# Shaping a minibinder against a DeoR family regulator

The target is a DeoR family transcriptional regulator from the Klebsiella/Raoultella group.

Target sequence: MLDYAAFPKQRQALICQILQENGRVVCAELASRLNVSEHTIRRDLHELSREGYCKKVYGGAVMTLPEAGGL

Starting minibinder: MKMSKKEFLKEVKKIKKKFKKARKILKRVGKSKLAKRALKSIEKMLKLLDELRKKIKKGKASRRDIRFIFRFGYWFFEDILEVIKEEIKNQ

Computed backbone of the complex, before any changes:
């Protein structure tokens, strides 16, 4: 079993995958799915947002508009 | 742009090498509960990389799956480096 409580970068890689698949994530749903606190997820989303992987919204995050299409 | 099958296999080997080195270090210096959890997770990561390698060789791995596993591995390696750092700091 993967240990998402202990390894934040590994957890964040999975969150990025879910964002790419769904276009958005909800903190409460991620916390339940990954068996961590909502505070932990909010911190993860803050870090991912600062690094440009998502944009924080109330209760979650949405995928940053891709550079896909480029110009 | 697109990596070839050969390039993907080379990258898997590179990531595996990183985790094998980290495993060796943690077996020597790792005393904490977190270090033991990290060792378990490294074994799971190595198995995942072996499964990915087999799929790539058979042409059954999508580029999306490969990119996910590479990110998953590289980001987890950052977690592992932090564990090693803390183990050494606390000795």

Every structure and binding outcome described here is a computational prediction rather than a measurement.

## Helices 2 and 3 of the binder

Q: Is the binder's Arg71Ala variant predicted to bind better than, worse than or the same as the starting design?

A: Far worse. Arg71, on helix 3, rests against target Ala13, whereas alanine makes no lasting contact. Binder Glu78 also leaves target Lys9. A long side chain probably helps to span the gap here. The starting design remains the template, the best design so far, from which each variant is made.

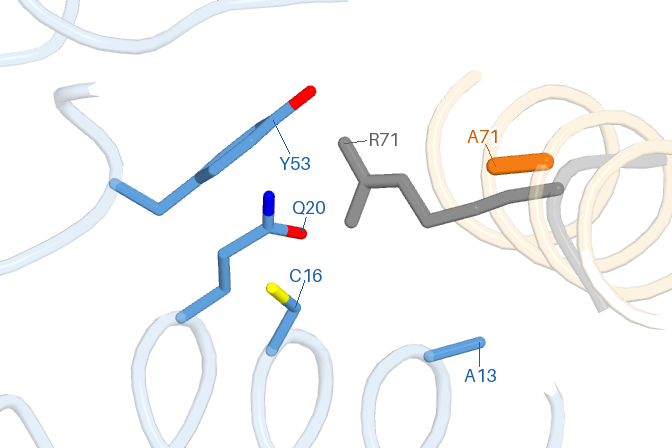
Arg71Ala near target Ala13, Cys16, Gln20 and Tyr53, with the old side chain gray, the new one orange and target residues blue. Throughout, dashed lines are the polar contacts of just the one model drawn; the text follows the consensus of the predictions, so the two can differ.

Q: How would you characterise the impact of Lys44Gln on the modelled bound state?

A: It is stabilised. On helix 2, Lys44 hydrogen-bonds to the backbone of target Met1. Glutamine keeps that bond and also nestles against target Met1 and Leu2. A neutral amide may sit more comfortably than a charge beside these hydrophobic residues. This variant becomes the template.

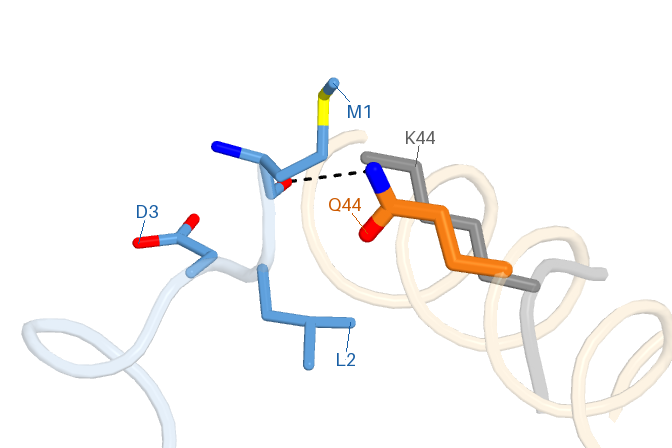
Lys44Gln beside target Met1, Leu2 and Asp3.

Q: If Lys20Arg/Arg71Phe/Trp75Phe/Phe76Gly were built, would it be expected to beat the template at binding?

A: Probably not; it would fall short. On helix 3, Trp75 fits among target Lys9, Gln12, Ala13, Cys16, Leu48 and Tyr53, and the smaller phenylalanine misses Cys16 and Tyr53. Gly76 gives up the packing of Phe76 against target Phe7 and Gln10. Phe71 gains target Cys16, Gln17 and Gln20, but binder Phe68 leaves target Leu14 and Gln17. Position 20, on helix 1, stays outside the interface. The lost packing plausibly outweighs the gains.

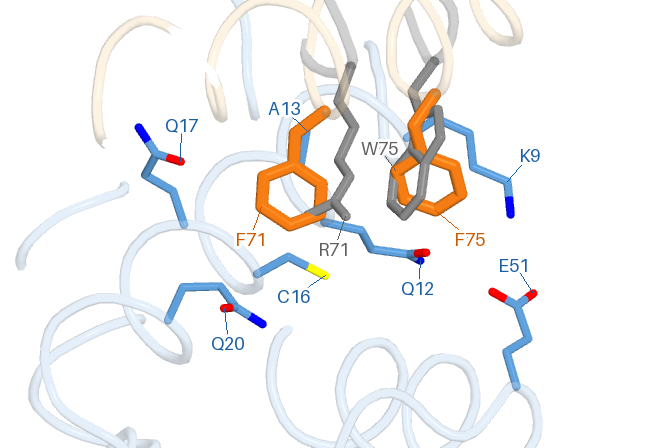
Trp75Phe and Arg71Phe with target residues including Lys9, Ala13, Cys16 and Gln20.

Q: Is Ala38Tyr/Phe68Tyr predicted to bind more strongly than the template?

A: No, it appears to bind much more weakly. In the template, Ala38 on helix 2 meets target Phe7, and Phe68 on helix 3 lies against target Leu14 and Gln17. The variant cannot be placed reliably, so its contacts are unknown. Crowding by tyrosine at position 38 is one possible cause.

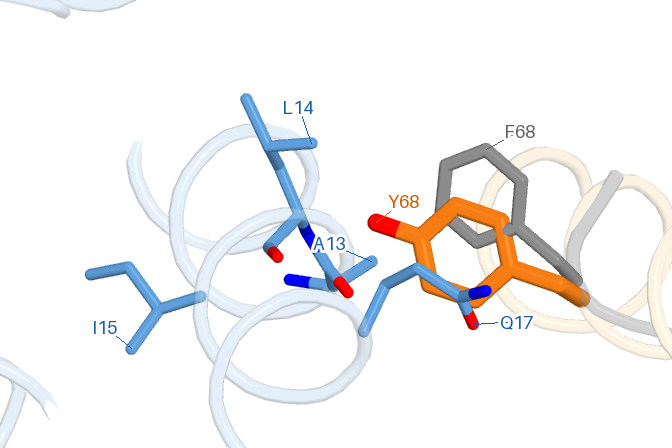
Phe68Tyr, laid onto the template's pose, near target Ala13, Leu14, Ile15 and Gln17.

Q: In the model, does Arg37Tyr/Gln44His/Met45Leu/Phe72Leu tighten or loosen the complex?

A: It loosens it greatly. On helix 2, Tyr37 touches target Asp3 and Phe7 but cannot reproduce arginine's salt bridge to Asp3. His44 lets go of target Met1 and Leu2, and Leu45 loses methionine's faint touch on target Gln10. On helix 3, Leu72 keeps target Gln10 but loses Leu2 and Tyr4. The hold on the target's N-terminus thins in several places, so no single substitution takes the blame.

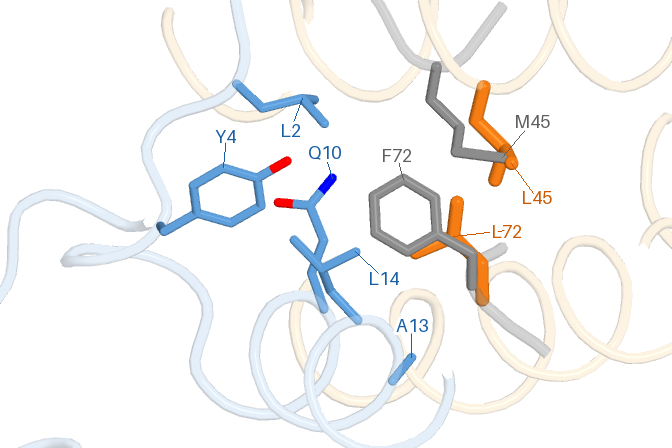
Phe72Leu and Met45Leu near target Leu2, Tyr4 and Gln10.

Q: Is predicted binding preserved in Phe68Val/Arg71Gln?

A: No, it is sharply reduced. Val68 only grazes target Gln17, where phenylalanine covers both Leu14 and Gln17, and Gln71 merely brushes target Ala13 and Cys16. Binder Gln44 and Phe72 also lose target Leu2. The shorter side chains seem unable to fill this end of the interface.

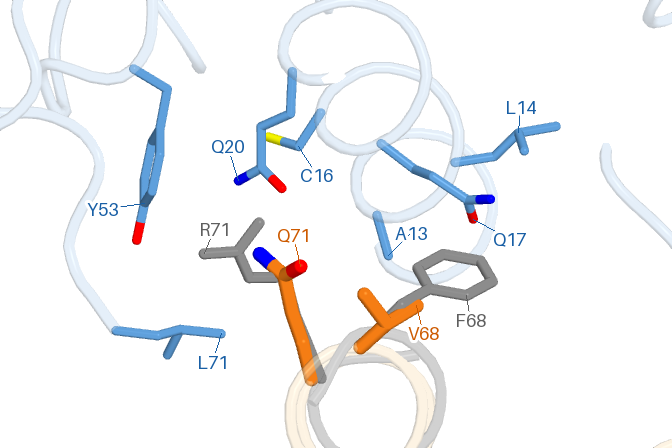
Arg71Gln and Phe68Val facing target Ala13, Leu14, Cys16 and Gln17.

Q: For modelled binding, is Met45Val/Phe72Leu better than, worse than or the same as the template?

A: Better. Leu72 keeps the phenylalanine's contacts with target Leu2 and Gln10 and trades Tyr4 for Ala13. Position 45 shifts its light touch from target Gln10 to Leu2. Elsewhere, binder Ser41 gains a hydrogen bond to target Gln10, while binder Arg37 and Arg64 reach target Phe7 and Glu21, respectively.

The smaller pair may let the helices settle against the target. Phe72Leu also belongs to an earlier losing variant, so the accompanying substitutions matter. Met45Val and Phe72Leu both join the template.

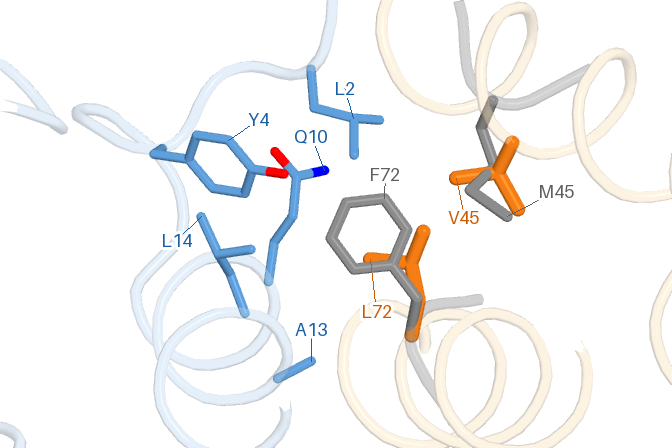
Phe72Leu and Met45Val near target Leu2, Tyr4, Gln10 and Ala13.

Q: What does Leu34Tyr/Arg64Met/Arg71Gln/Trp75Tyr do to the computed bound state?

A: It strongly destabilises it. Tyr75 hydrogen-bonds to target Tyr53 but surrenders target Gln12, Cys16 and Leu48. Gln71 loses arginine's packing and the hydrogen bond it makes to target Gln20 in this template. Met64 drops a backbone hydrogen bond with target Gln17, and Tyr34, on helix 2, moves from target Phe7 to Ala6. The new polar bond apparently cannot repay these losses.

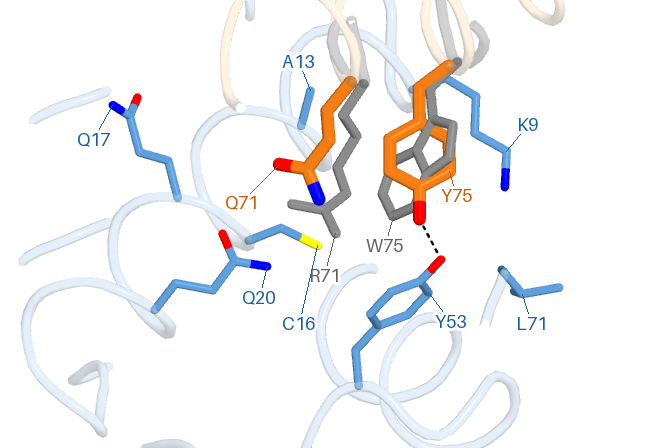
Trp75Tyr and Arg71Gln with target Lys9, Ala13, Cys16, Gln20 and Tyr53.

Q: Assuming Arg37Ser/Arg71Tyr/Leu72Arg/Asp79Tyr were built, should we expect it to outbind the template?

A: Probably not; it would fall far short. No dependable bound arrangement emerges, so only the old contacts offer clues. The substitutions remove the arginine paired with target Asp3 and put a charge where Leu72 meets target Leu2 and Ala13. They also replace Arg71 and Asp79, the helix 3 residue that hydrogen-bonds to the backbone of target Lys9 and Gln10. Any of these could matter.

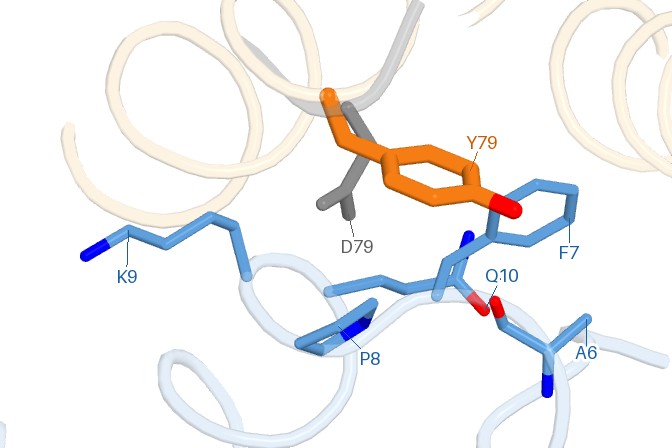
Asp79Tyr, laid onto the template's pose, beside target Ala6 through Gln10.

## The binder's loops and the patch around target Phe7

Q: Is Ser4Thr predicted to bind the target more strongly?

A: No, it appears comparable. Neither small hydroxyl-bearing residue makes a lasting target contact from this binder loop, which probably explains the tie. The template keeps serine.

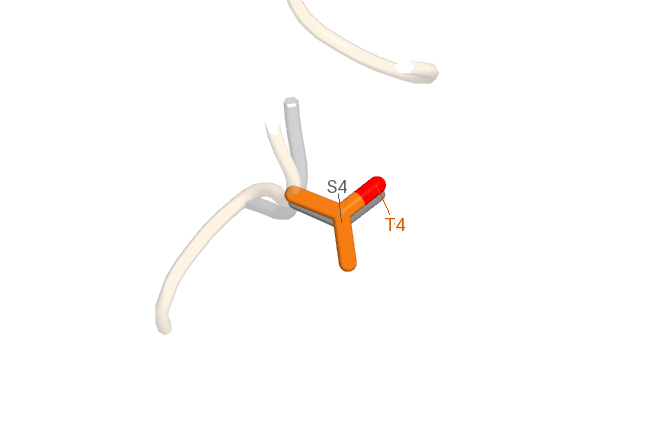
Ser4Thr, with no target residue close enough to draw.

Q: Does Lys31Arg tighten or loosen the modelled complex?

A: Neither; it is essentially unchanged. This loop substitution conserves the positive charge, and neither side chain engages the target. Lysine stays.

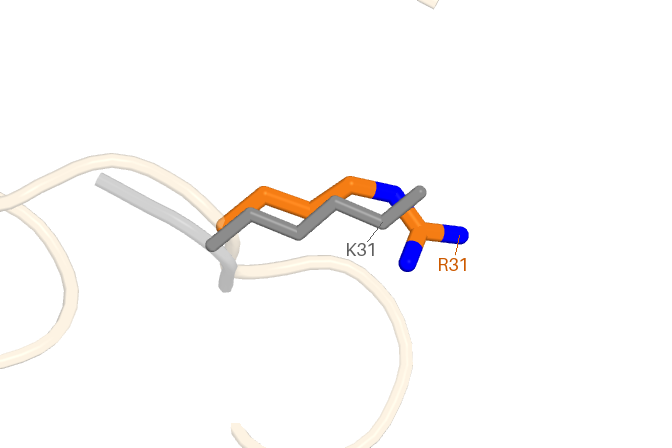
Lys31Arg, with no target residue within drawing range.

Q: Is computed binding preserved in Met1Ser/Leu34Met/Ser41Asn/Phe76Ala?

A: Preserved and improved. On helix 2, Asn41 retains serine's hydrogen bond to target Gln10, adds one to the backbone of target Asp3, and lies against target Asp3 and Phe7. An amide can both donate and accept hydrogen bonds, which suits such bridging. Met34 covers target Ala6 as well as Phe7.

Ala76 keeps target Gln10 but releases Phe7, and a few other contacts go, including that of binder Arg64 with target Glu21. Binder position 1 stays clear of the target. The helix 2 gains plausibly dominate, although no substitution is tested alone. All four enter the template.

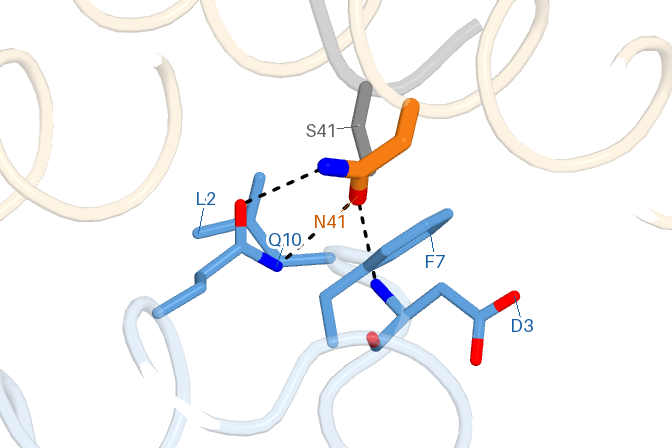
Ser41Asn among target Leu2, Asp3, Phe7 and Gln10.

## Around target Lys9 and Gln10

Q: Is Phe68Tyr/Trp75Gln predicted to be better than, worse than or the same as the template at binding?

A: Far worse. Tyr68 meets target Leu14 and Gln17 just as phenylalanine does. Gln75, however, retains only target Lys9 and Ala13, abandoning Gln12, Cys16, Leu48 and Tyr53. Losing tryptophan's broad ring is the likelier cause, though a cost from Tyr68 cannot be excluded.

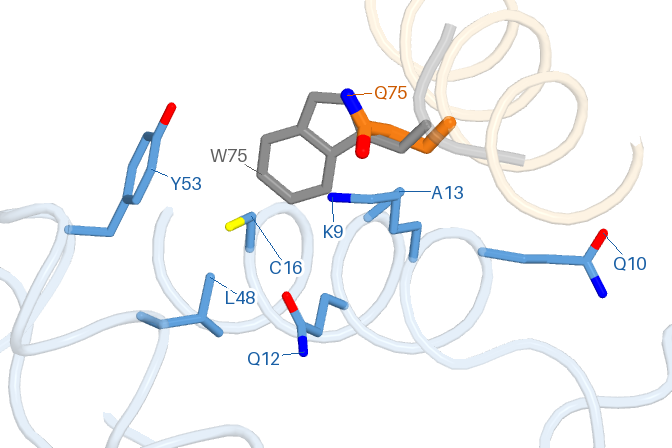
Trp75Gln amid target Lys9, Gln12, Ala13, Cys16, Leu48 and Tyr53.

Q: How would you describe the effect of Asp79Tyr alone on the predicted bound state?

A: It is greatly destabilised. Tyrosine still touches target Phe7, Pro8 and Lys9, but the hydrogen bonds to the backbone of target Lys9 and Gln10 vanish. The binder shifts, with its Gln44 and Glu78 losing their packing against target Met1 and Lys9. Backbone NH groups near the start of a helix often welcome a carboxylate, which is probably why aspartate suits this spot.

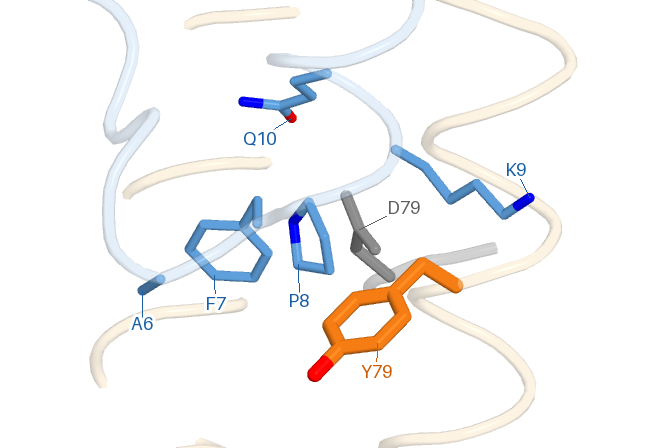
Asp79Tyr beside target Phe7, Pro8, Lys9 and Gln10.

Q: Would Arg64Val/Arg67Ala/Glu78Ile/Asp79Asn, once built, be expected to bind better than the template?

A: Probably not; it would trail by a wide margin. Asn79 keeps the backbone bond to target Lys9 but loses the one to Gln10, along with contact with Pro8. Ile78 still meets target Lys9, and the two replaced helix 3 arginines only skim the target in the template. This hints that charge matters at position 79, though the other substitutions may contribute.

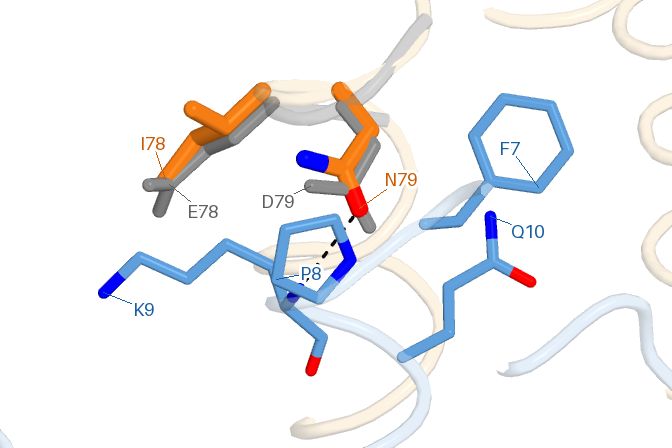
Asp79Asn and Glu78Ile next to target Phe7 through Gln10.

Q: Is Arg37Val/Asn41Gln/Arg71Glu/Glu78Ala predicted to bind more strongly?

A: No, it appears far weaker. Its placement on the target is too uncertain for contacts to explain the result. Valine cannot form the salt bridge with target Asp3, and glutamine may be too long to bridge target Asp3 and Gln10. Glu71 reverses a charge beside target Ala13 and Cys16, while Ala78 shortens a side chain that reaches target Lys9.

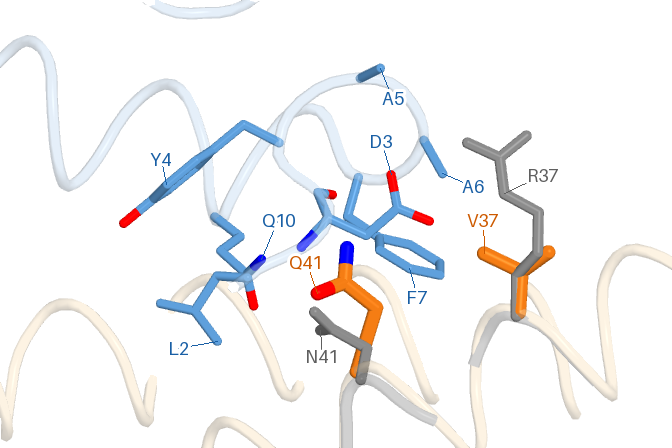
Asn41Gln and Arg37Val, laid onto the template's pose, near target Asp3, Ala6, Phe7 and Gln10.

Q: In the model, does Arg64Ala/Arg67Met/Glu78Pro/Asp79Glu tighten or loosen the complex?

A: It loosens it. Glu79 preserves aspartate's backbone hydrogen bonds, Ala64 meets target Glu21, and Met67 only grazes target Gln20. Pro78 loses target Lys9 and may strain helix 3. Binder Asn41 loses its bond to target Asp3, and binder Ala38 leaves target Phe7. Binder Asp65 gains a hydrogen bond to target Gln17 but approaches the like charge of target Glu21. Keeping the carboxylate at position 79 seems insufficient to offset these changes, and the template stands.

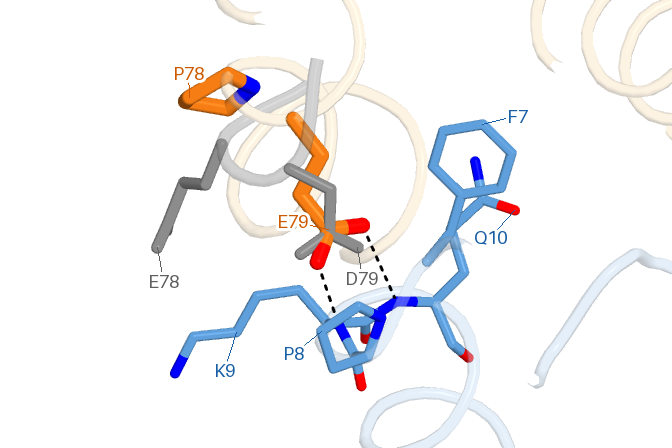
Asp79Glu and Glu78Pro beside target Phe7, Pro8, Lys9 and Gln10.

## The whole interface

The best design carries Met1Ser/Leu34Met/Ser41Asn/Lys44Gln/Met45Val/Phe72Leu/Phe76Ala. It is predicted to bind far better than the starting design, and its interface is modelled with confidence.

Final sequence: SKMSKKEFLKEVKKIKKKFKKARKILKRVGKSKMAKRALKNIEQVLKLLDELRKKIKKGKASRRDIRFIFRLGYWAFEDILEVIKEEIKNQ

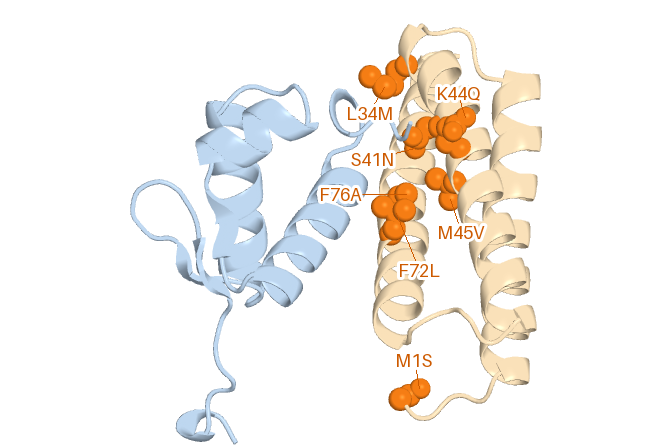
The final complex, with the target pale blue, the binder pale orange and side chains that differ from the start as orange spheres.

On binder helix 3, the predictions favor a broad tryptophan at 75, reaching target Cys16, Leu48 and Tyr53, and aspartate at 79 for the backbone of target Lys9 and Gln10. They also favor keeping the long arginine at 71, phenylalanine at 68 and glutamate at 78. Leucine at 72 and alanine at 76 suffice in the combinations carried forward.

On binder helix 2, they favor neutral amides at 41 and 44 along the target's N-terminal stretch, and arginine at 37 opposite target Asp3. Flexible Met34 and small Ala38 sit against target Phe7, with binder Val45 at the margin. Most of these preferences are inferred from grouped substitutions.

The predictions argue against trimming position 71 to alanine or placing tyrosine at 79. Less directly, they disfavor shrinking Trp75, removing the charge at 37 or 79, adding bulk at 38 and putting proline in helix 3. Conservative substitutions in loops away from the target make no appreciable predicted difference.